# Nanobody replacements at a helical face of LexA

A histidine near the end of a helix marks this site, lying beside aromatic side chains and among several glutamates. The target was a LexA DNA-binding domain protein from Paenibacillus, and the binder a nanobody, numbered sequentially along its chain. Structures were modelled, and every gain, loss or preservation of binding was computed, not measured.

Target sequence: MDNKTLTRRQYEVLEFIKAFISKYGYSPTVREISEHMGYSSASTAFSIVEALVKKGCVRKNRGPRTIHVV

Starting nanobody: QVQLVESGGGLVQTGGSLRLSCAASGRTSSIRAMGWFRQAPGKEREFVSSISFRLDVTFYANSVKGRFTISRDNAKNTVYLQMNSLKAEDTAVYYCAAKTRRGGFYGFSDDYDYWGQGTQVTVSS

The two are predicted to dock like this:
């Protein structure tokens, strides 16, 4: 995982995903990420998660609660 | 407007423990997160720990993970920082901060819009 290439938003979302999984034992939904980060649209959170997938920081499948930290 | 008051700082020996408290008053229903930052002489203010109020999700700087625990008392609008296994490098002024604005993130000081005056923590050998 290459933290040197993450934007501030990407870093913040990745840290939230880790903290959420540590607390609850399952991944957050894209909607939960959006609400936590204070975004007005779930599409913003979705785009950030897609960027994290592309950078190899997380994996995900279609559907809710499928995000896994690599 | 939100006012924050820290307490619980003091002098403690290496390996000891302290518990910091931060009481929020005023328009506390607008608070989205609260956290702790610290500043040692000659250093920049650094993130220690935070807790989101909606999900009670906690965050920690790597240097304090496993030693510090943040918690909150919803009834009193108070957050606590339990500091165990204290080291000399933990010596600093500890600041409580609150975030009411949307956006940003809990680990960056510019996302927090209200700050306490600080409480000194000194760890001696």
């Amino acid at each position: 995982m290459d933290n040197k290439t993450l934007t501030r938003r990407q870093y913040e979302v990745l840290e939230f995903i880790k903290a959420f999984i540590s607390k609850y034992g399952y991944s957050p939904t894209v909607r939960e990420i959006s609400e936590h980060m204070g975004y007005s649209s779930a599409s913003t959170a979705f785009s950030i998660v897609e960027a994290l997938v592309k950078k190899g920081c997380v994996r995900k499948n279609r559907g809710p609660r499928t995000i896994h930290v690599v | 407007q939100v006012q924050l008051v820290e307490s619980g700082g003091g002098l403690v020996q290496t390996g000891g423990s302290l518990r910091l408290s931060c009481a929020a008053s005023g328009r506390t229903s607008s608070i989205r997160a609260m956290g702790w930052f610290r500043q040692a002489p000659g250093k920049e203010r650094e993130f220690v720990s935070s807790i989101s109020f909606r999900l009670d999700v906690t965050f920690y700087a790597n240097s304090v993970k496993g030693r510090f625990t943040i918690s909150r008392d919803n009834a009193k609008n108070t957050v606590y920082l339990q500091m165990n296994s204290l080291k000399a490098e933990d010596t600093a002024v500890y600041y409580c901060a609150a975030k009411t604005r949307r956006g940003g993130f809990y680990g960056f000081s510019d996302d927090y819009d209200y700050w306490g005056q600080g409480t000194q923590v000194t760890v001696s050998s």

In the starting model, the nanobody's CDR2 covered target F16, A19 and F20, while CDR3 stretched from target G38 to R8. Each replacement below was made in the nanobody and compared with the best design so far.

## F108W

F108, in CDR3, rested against target R8, Y11 and E12. Tryptophan was predicted to be tolerated but was not kept. It met the same residues and hydrogen-bonded to E12, without evident benefit.

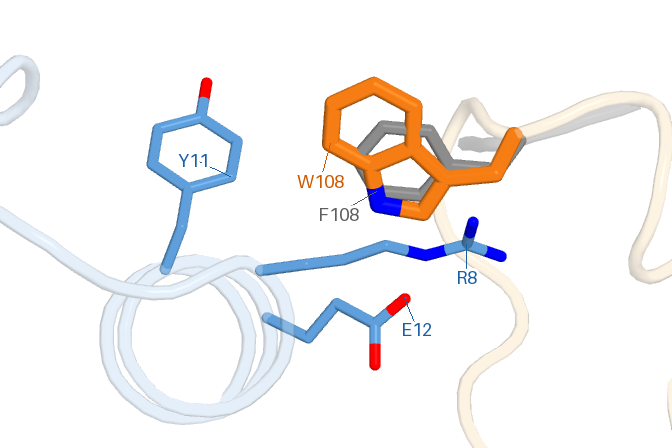
F108W beside target R8, Y11 and E12, with the old side chain gray, the new one orange and target residues blue. Each close-up shows one of several predicted models, with close polar atoms joined by dashes; the description keeps to bonds found in a majority of the models.

## G104R

G104, in CDR3, only grazed target E12 and M37. The predicted effect of arginine was negative, and glycine stayed. The candidate could not be placed reliably, so crowding is only a possible explanation.

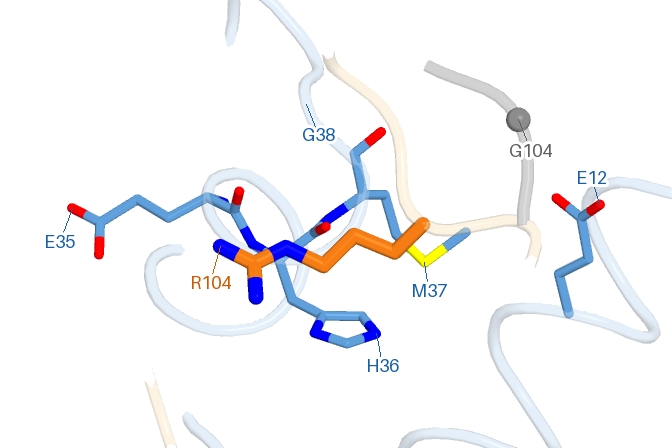
G104R laid onto the earlier design's pose, near target E12, H36 and M37.

## F105G

The ring of F105, in CDR3, lay against target E12, E15 and M37, and its backbone hydrogen-bonded to E12. Removing the ring was predicted to improve binding, and G105 was carried forward. The E12 bond survived, and nanobody Y106 gained a bond to the target's H36 backbone, though G103 lost its bond to M37. Perhaps the ring had hindered the loop's fit.

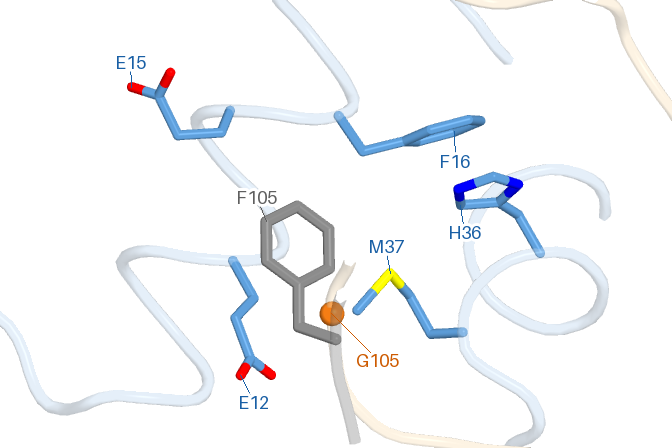
F105G near target E12, E15 and M37.

## G103R

CDR3's G103 now scarcely reached target M37 and G38. Arginine was predicted to be advantageous and was adopted. Its own position, near the like charge of target R9, does not explain this. Nanobody G105 lost its E12 bond and V57 its F20 contact, but G104 gained a backbone hydrogen bond with M37, suggesting a favorable shift of the loop.

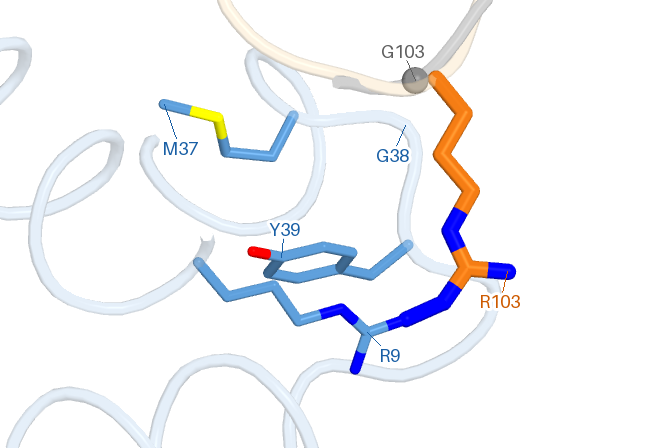
G103R near target R9, M37 and G38.

## G104Y

This candidate put tyrosine at G104, now bonded backbone to backbone with target M37. It was predicted to impair binding severely and was dropped. No dependable pose emerged; a ring may not fit where the backbones approach so closely.

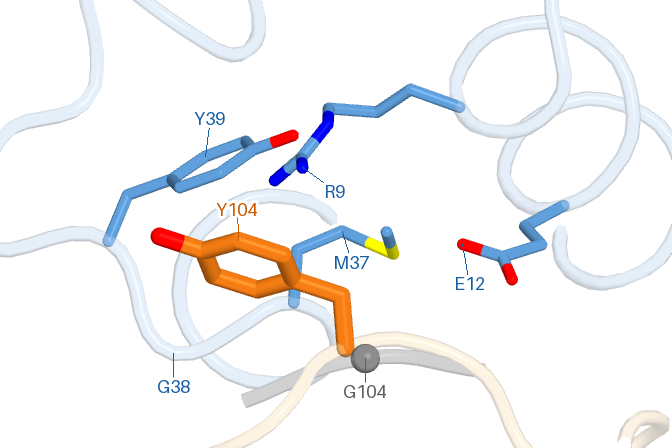
G104Y near target E12, M37 and G38.

## F59V

F59, in CDR2, lay across target E15, F16 and A19. The predicted effect of valine was strongly negative, so phenylalanine remained. The binding geometry became uncertain, plausibly because valine is too short to cover that helix face.

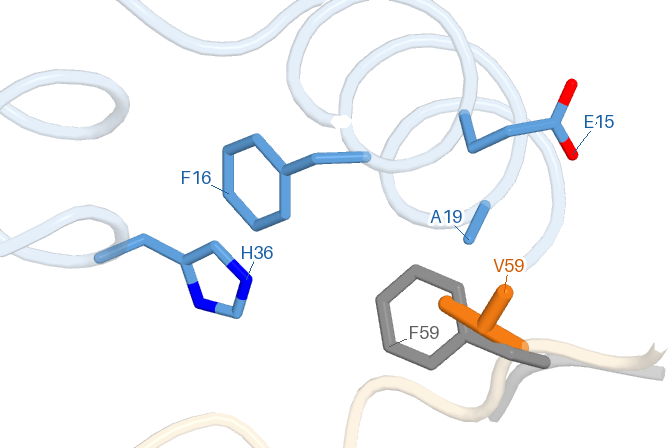
F59V opposite target E15, F16 and A19.

## R103Q

R103 sat near the positively charged target R9. Glutamine left predicted binding about the same, and arginine was retained. Q103 touched target G38 and removed the like-charge pairing, so a positive charge here seemed neither necessary nor very costly.

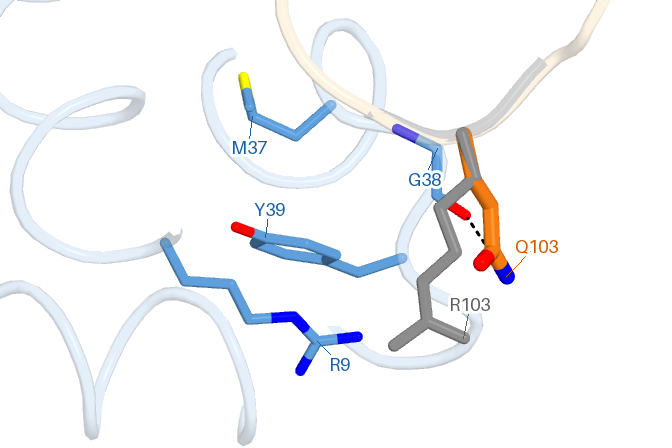
R103Q near target R9 and G38.

## G104S

Serine was next to replace G104, the backbone partner of target M37. This was predicted to be highly damaging and was discarded. Again the complex could not be modelled with confidence. With even a small side chain disfavored, the loop probably needed glycine's close approach or its unusual backbone angles.

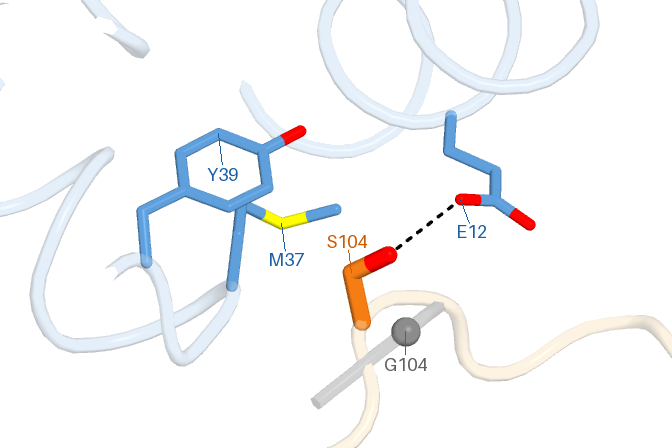
G104S near target E12, M37 and Y39.

## L55F

L55, in CDR2, contacted target F16 and F20, with a backbone hydrogen bond to Y24. Phenylalanine was predicted to improve binding and joined the best design so far. It preserved those interactions and also reached E32, E35 and H36, while nanobody V57 regained F20 and F59 regained H36. The larger ring probably filled the space between the helices more completely.

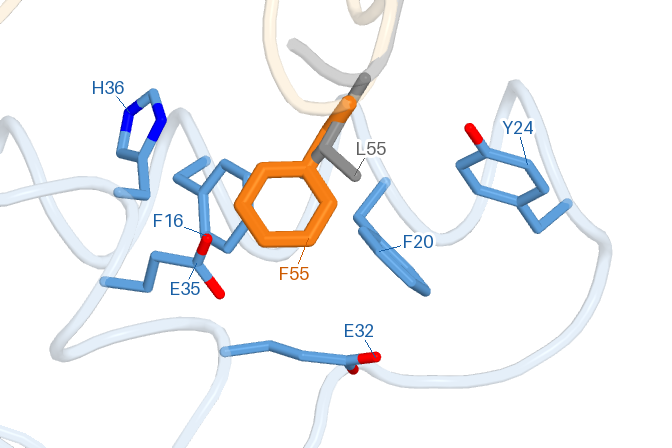
L55F among target F16, F20, Y24, E32, E35 and H36.

## G107I

G107, in CDR3, had no lasting contact with the target. The predicted effect of isoleucine was neutral, and it was not taken forward from this candidate. It reached target Y11 and E15, but that extra surface brought no clear gain.

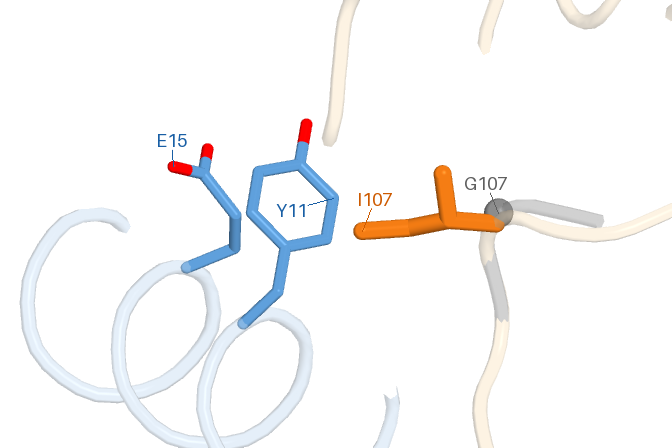
G107I beside target Y11 and E15.

## F108E

Glutamate replaced the F108 ring that covered target R8, Y11 and E12. The change was predicted to be damaging and was set aside. E108 touched only R8, and nanobody G104 lost its M37 bond. A carboxylate might suit R8, but it probably sat poorly near E12 and supplied little nonpolar surface.

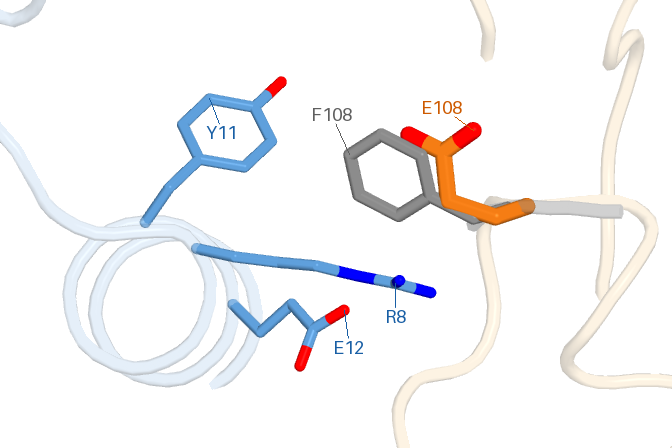
F108E beside target R8, Y11 and E12.

## S52H

S52, in CDR2, just brushed target H36. Histidine was predicted to impair binding greatly, so serine stayed. H52 did contact H36, but nanobody G104 lost its M37 bond and F108 lost Y11 and E12. The added bulk may have displaced CDR3.

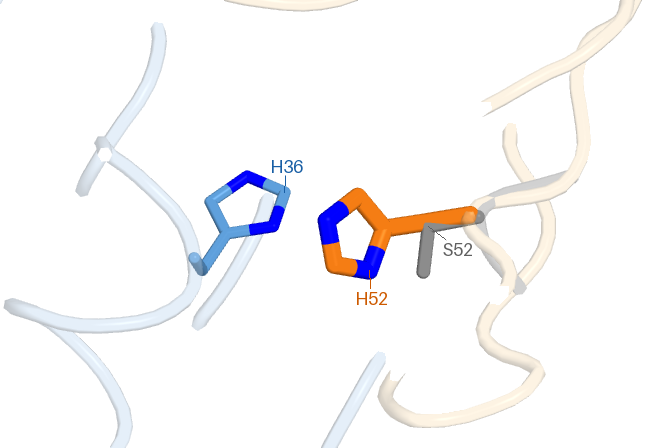
S52H beside target H36.

## S52D, R102V, Y106G and G107I

Four replacements came together. S52 lightly touched target H36; in CDR3, R102 contacted G38 and hydrogen-bonded to the Y39 backbone, Y106 lay against H36 and bonded to its backbone, and G107 had no steady partner. The predicted effect was positive, and all four were carried forward.

D52 hydrogen-bonded to H36, as suits a short carboxylate beside an imidazole. V102 kept the G38 contact, G106 only skimmed E12, and I107 met Y11, E12 and E15. Nanobody G105 gained backbone bonds to E12 and H36. Losing the tyrosine may have let the loop settle closer, but no single replacement can be credited, and G107I alone had been neutral.

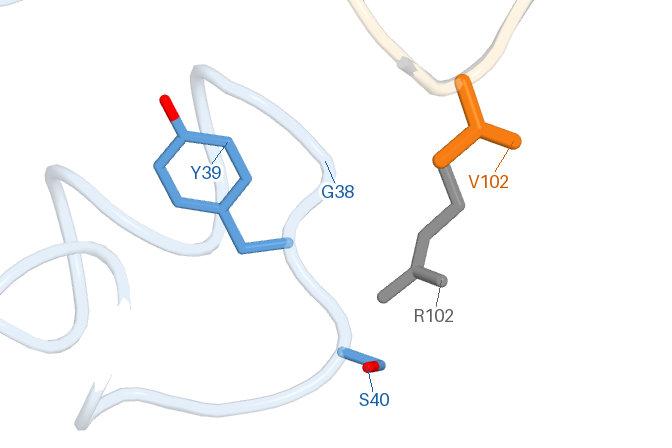
R102V, one of the four replacements, near target G38, Y39 and S40.

## F108L

F108 still lay against target R8, Y11 and E12. Leucine was predicted to be tolerated, though it was not adopted. It lost Y11, while nanobody G106 and I107 gained backbone bonds to E12 and D111 switched its salt bridge from R8 to R9. Nonpolar bulk apparently mattered more here than aromaticity.

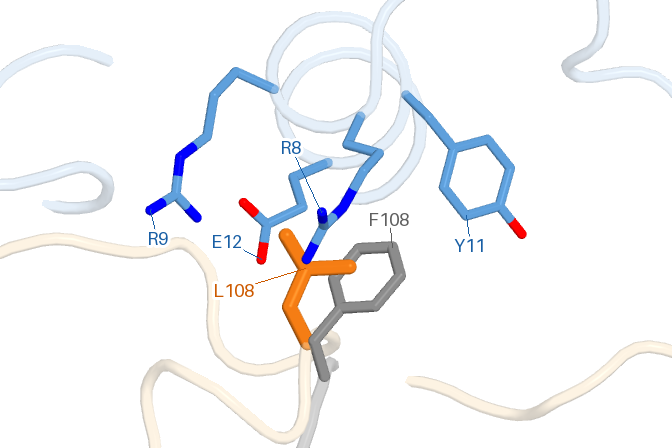
F108L near target R8, R9, Y11 and E12.

## G105F

This candidate restored phenylalanine at G105, whose backbone bonded to target E12 and H36. The predicted effect was strongly negative, and glycine was kept. The ring touched E12, E15, F16, H36 and M37, yet those backbone bonds disappeared, as did the G104 bond to M37. Nanobody F59 lost E15, and I107 lost E12. The ring likely propped the loop away from the target.

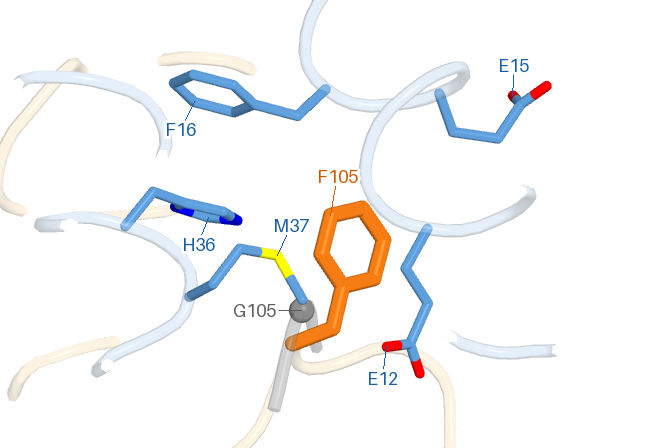
G105F among target E12, E15, F16, H36 and M37.

## V57Q

V57, in CDR2, nestled against target F16, A19, F20 and K23. Glutamine was predicted to impair binding and was rejected. It kept all but K23, and its polar amide was probably a poor match for this largely hydrophobic patch.

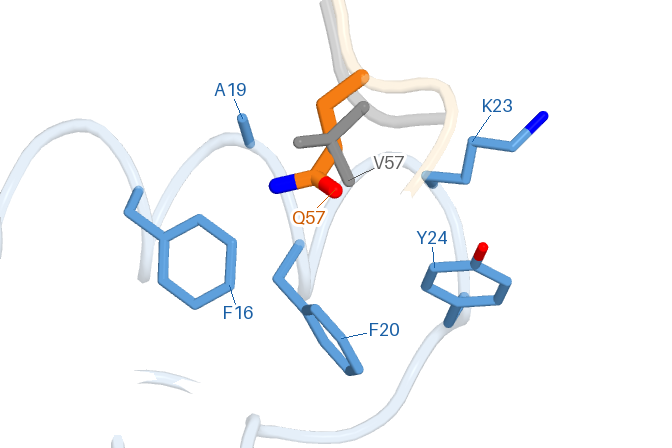
V57Q beside target F16, A19, F20 and K23.

## G105A

Alanine added a methyl group at G105, the backbone partner of target E12 and H36. Predicted binding was essentially unchanged, and glycine remained. A105 touched both residues in place of the hydrogen bonds, and nanobody R103 reached G38. There seemed to be room for a methyl, though not a ring.

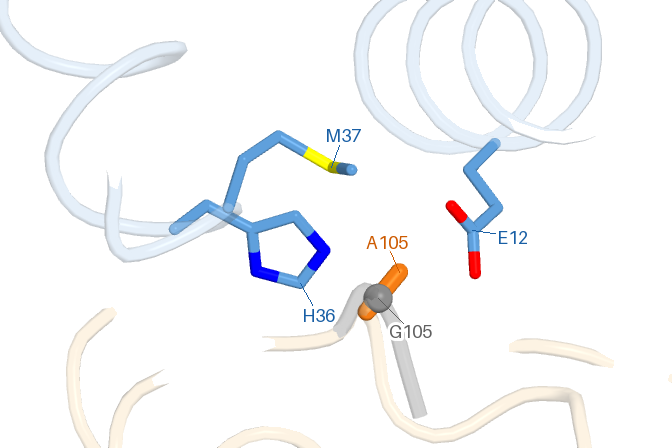
G105A near target E12, H36 and M37.

## R54K

R54, in CDR2, leaned against target E35 and formed a salt bridge with it. Lysine was predicted to be tolerated but was not retained. It kept the contact without the bridge, suggesting that this particular pairing was dispensable.

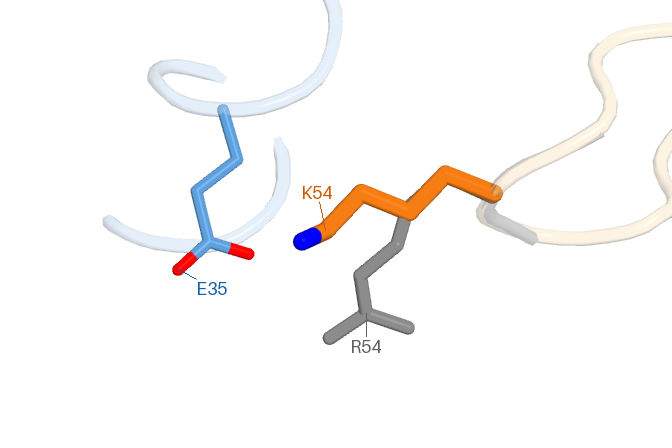
R54K beside target E35.

## The resulting design

The best design overall carried S52D, L55F, R102V, G103R, F105G, Y106G and G107I. Its predicted binding was far better than that of the start, and its interface was modelled confidently.

Final nanobody: QVQLVESGGGLVQTGGSLRLSCAASGRTSSIRAMGWFRQAPGKEREFVSSIDFRFDVTFYANSVKGRFTISRDNAKNTVYLQMNSLKAEDTAVYYCAAKTRVRGGGIFSDDYDYWGQGTQVTVSS

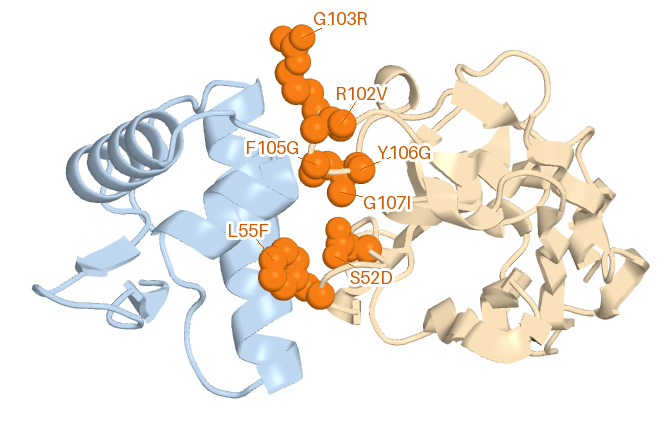
The final complex, with the target pale blue, the nanobody pale orange and side chains differing from the start as orange spheres.

## What this target wants

The predictions favored hydrophobic CDR2 side chains over target F16, A19 and F20: phenylalanine at nanobody positions 55 and 59, and valine at 57. Beside target H36, they favored a small residue at 52, with aspartate supported only as part of a combination.

In CDR3, they favored a close backbone approach to target E12, H36 and M37, with glycine at 104 and glycine or alanine at 105. Arginine and glutamine served similarly at 103. Position 108 suited a large nonpolar side chain near target R8 and E12. Nanobody D110 and D111 formed salt bridges with R8, but were never varied.

The predictions argued against side chains at 104, rings at 52 or 105, glutamate at 108, glutamine at 57 and shortening 59 to valine. Extra contacts did not help when they came at the expense of the CDR3 backbone's fit.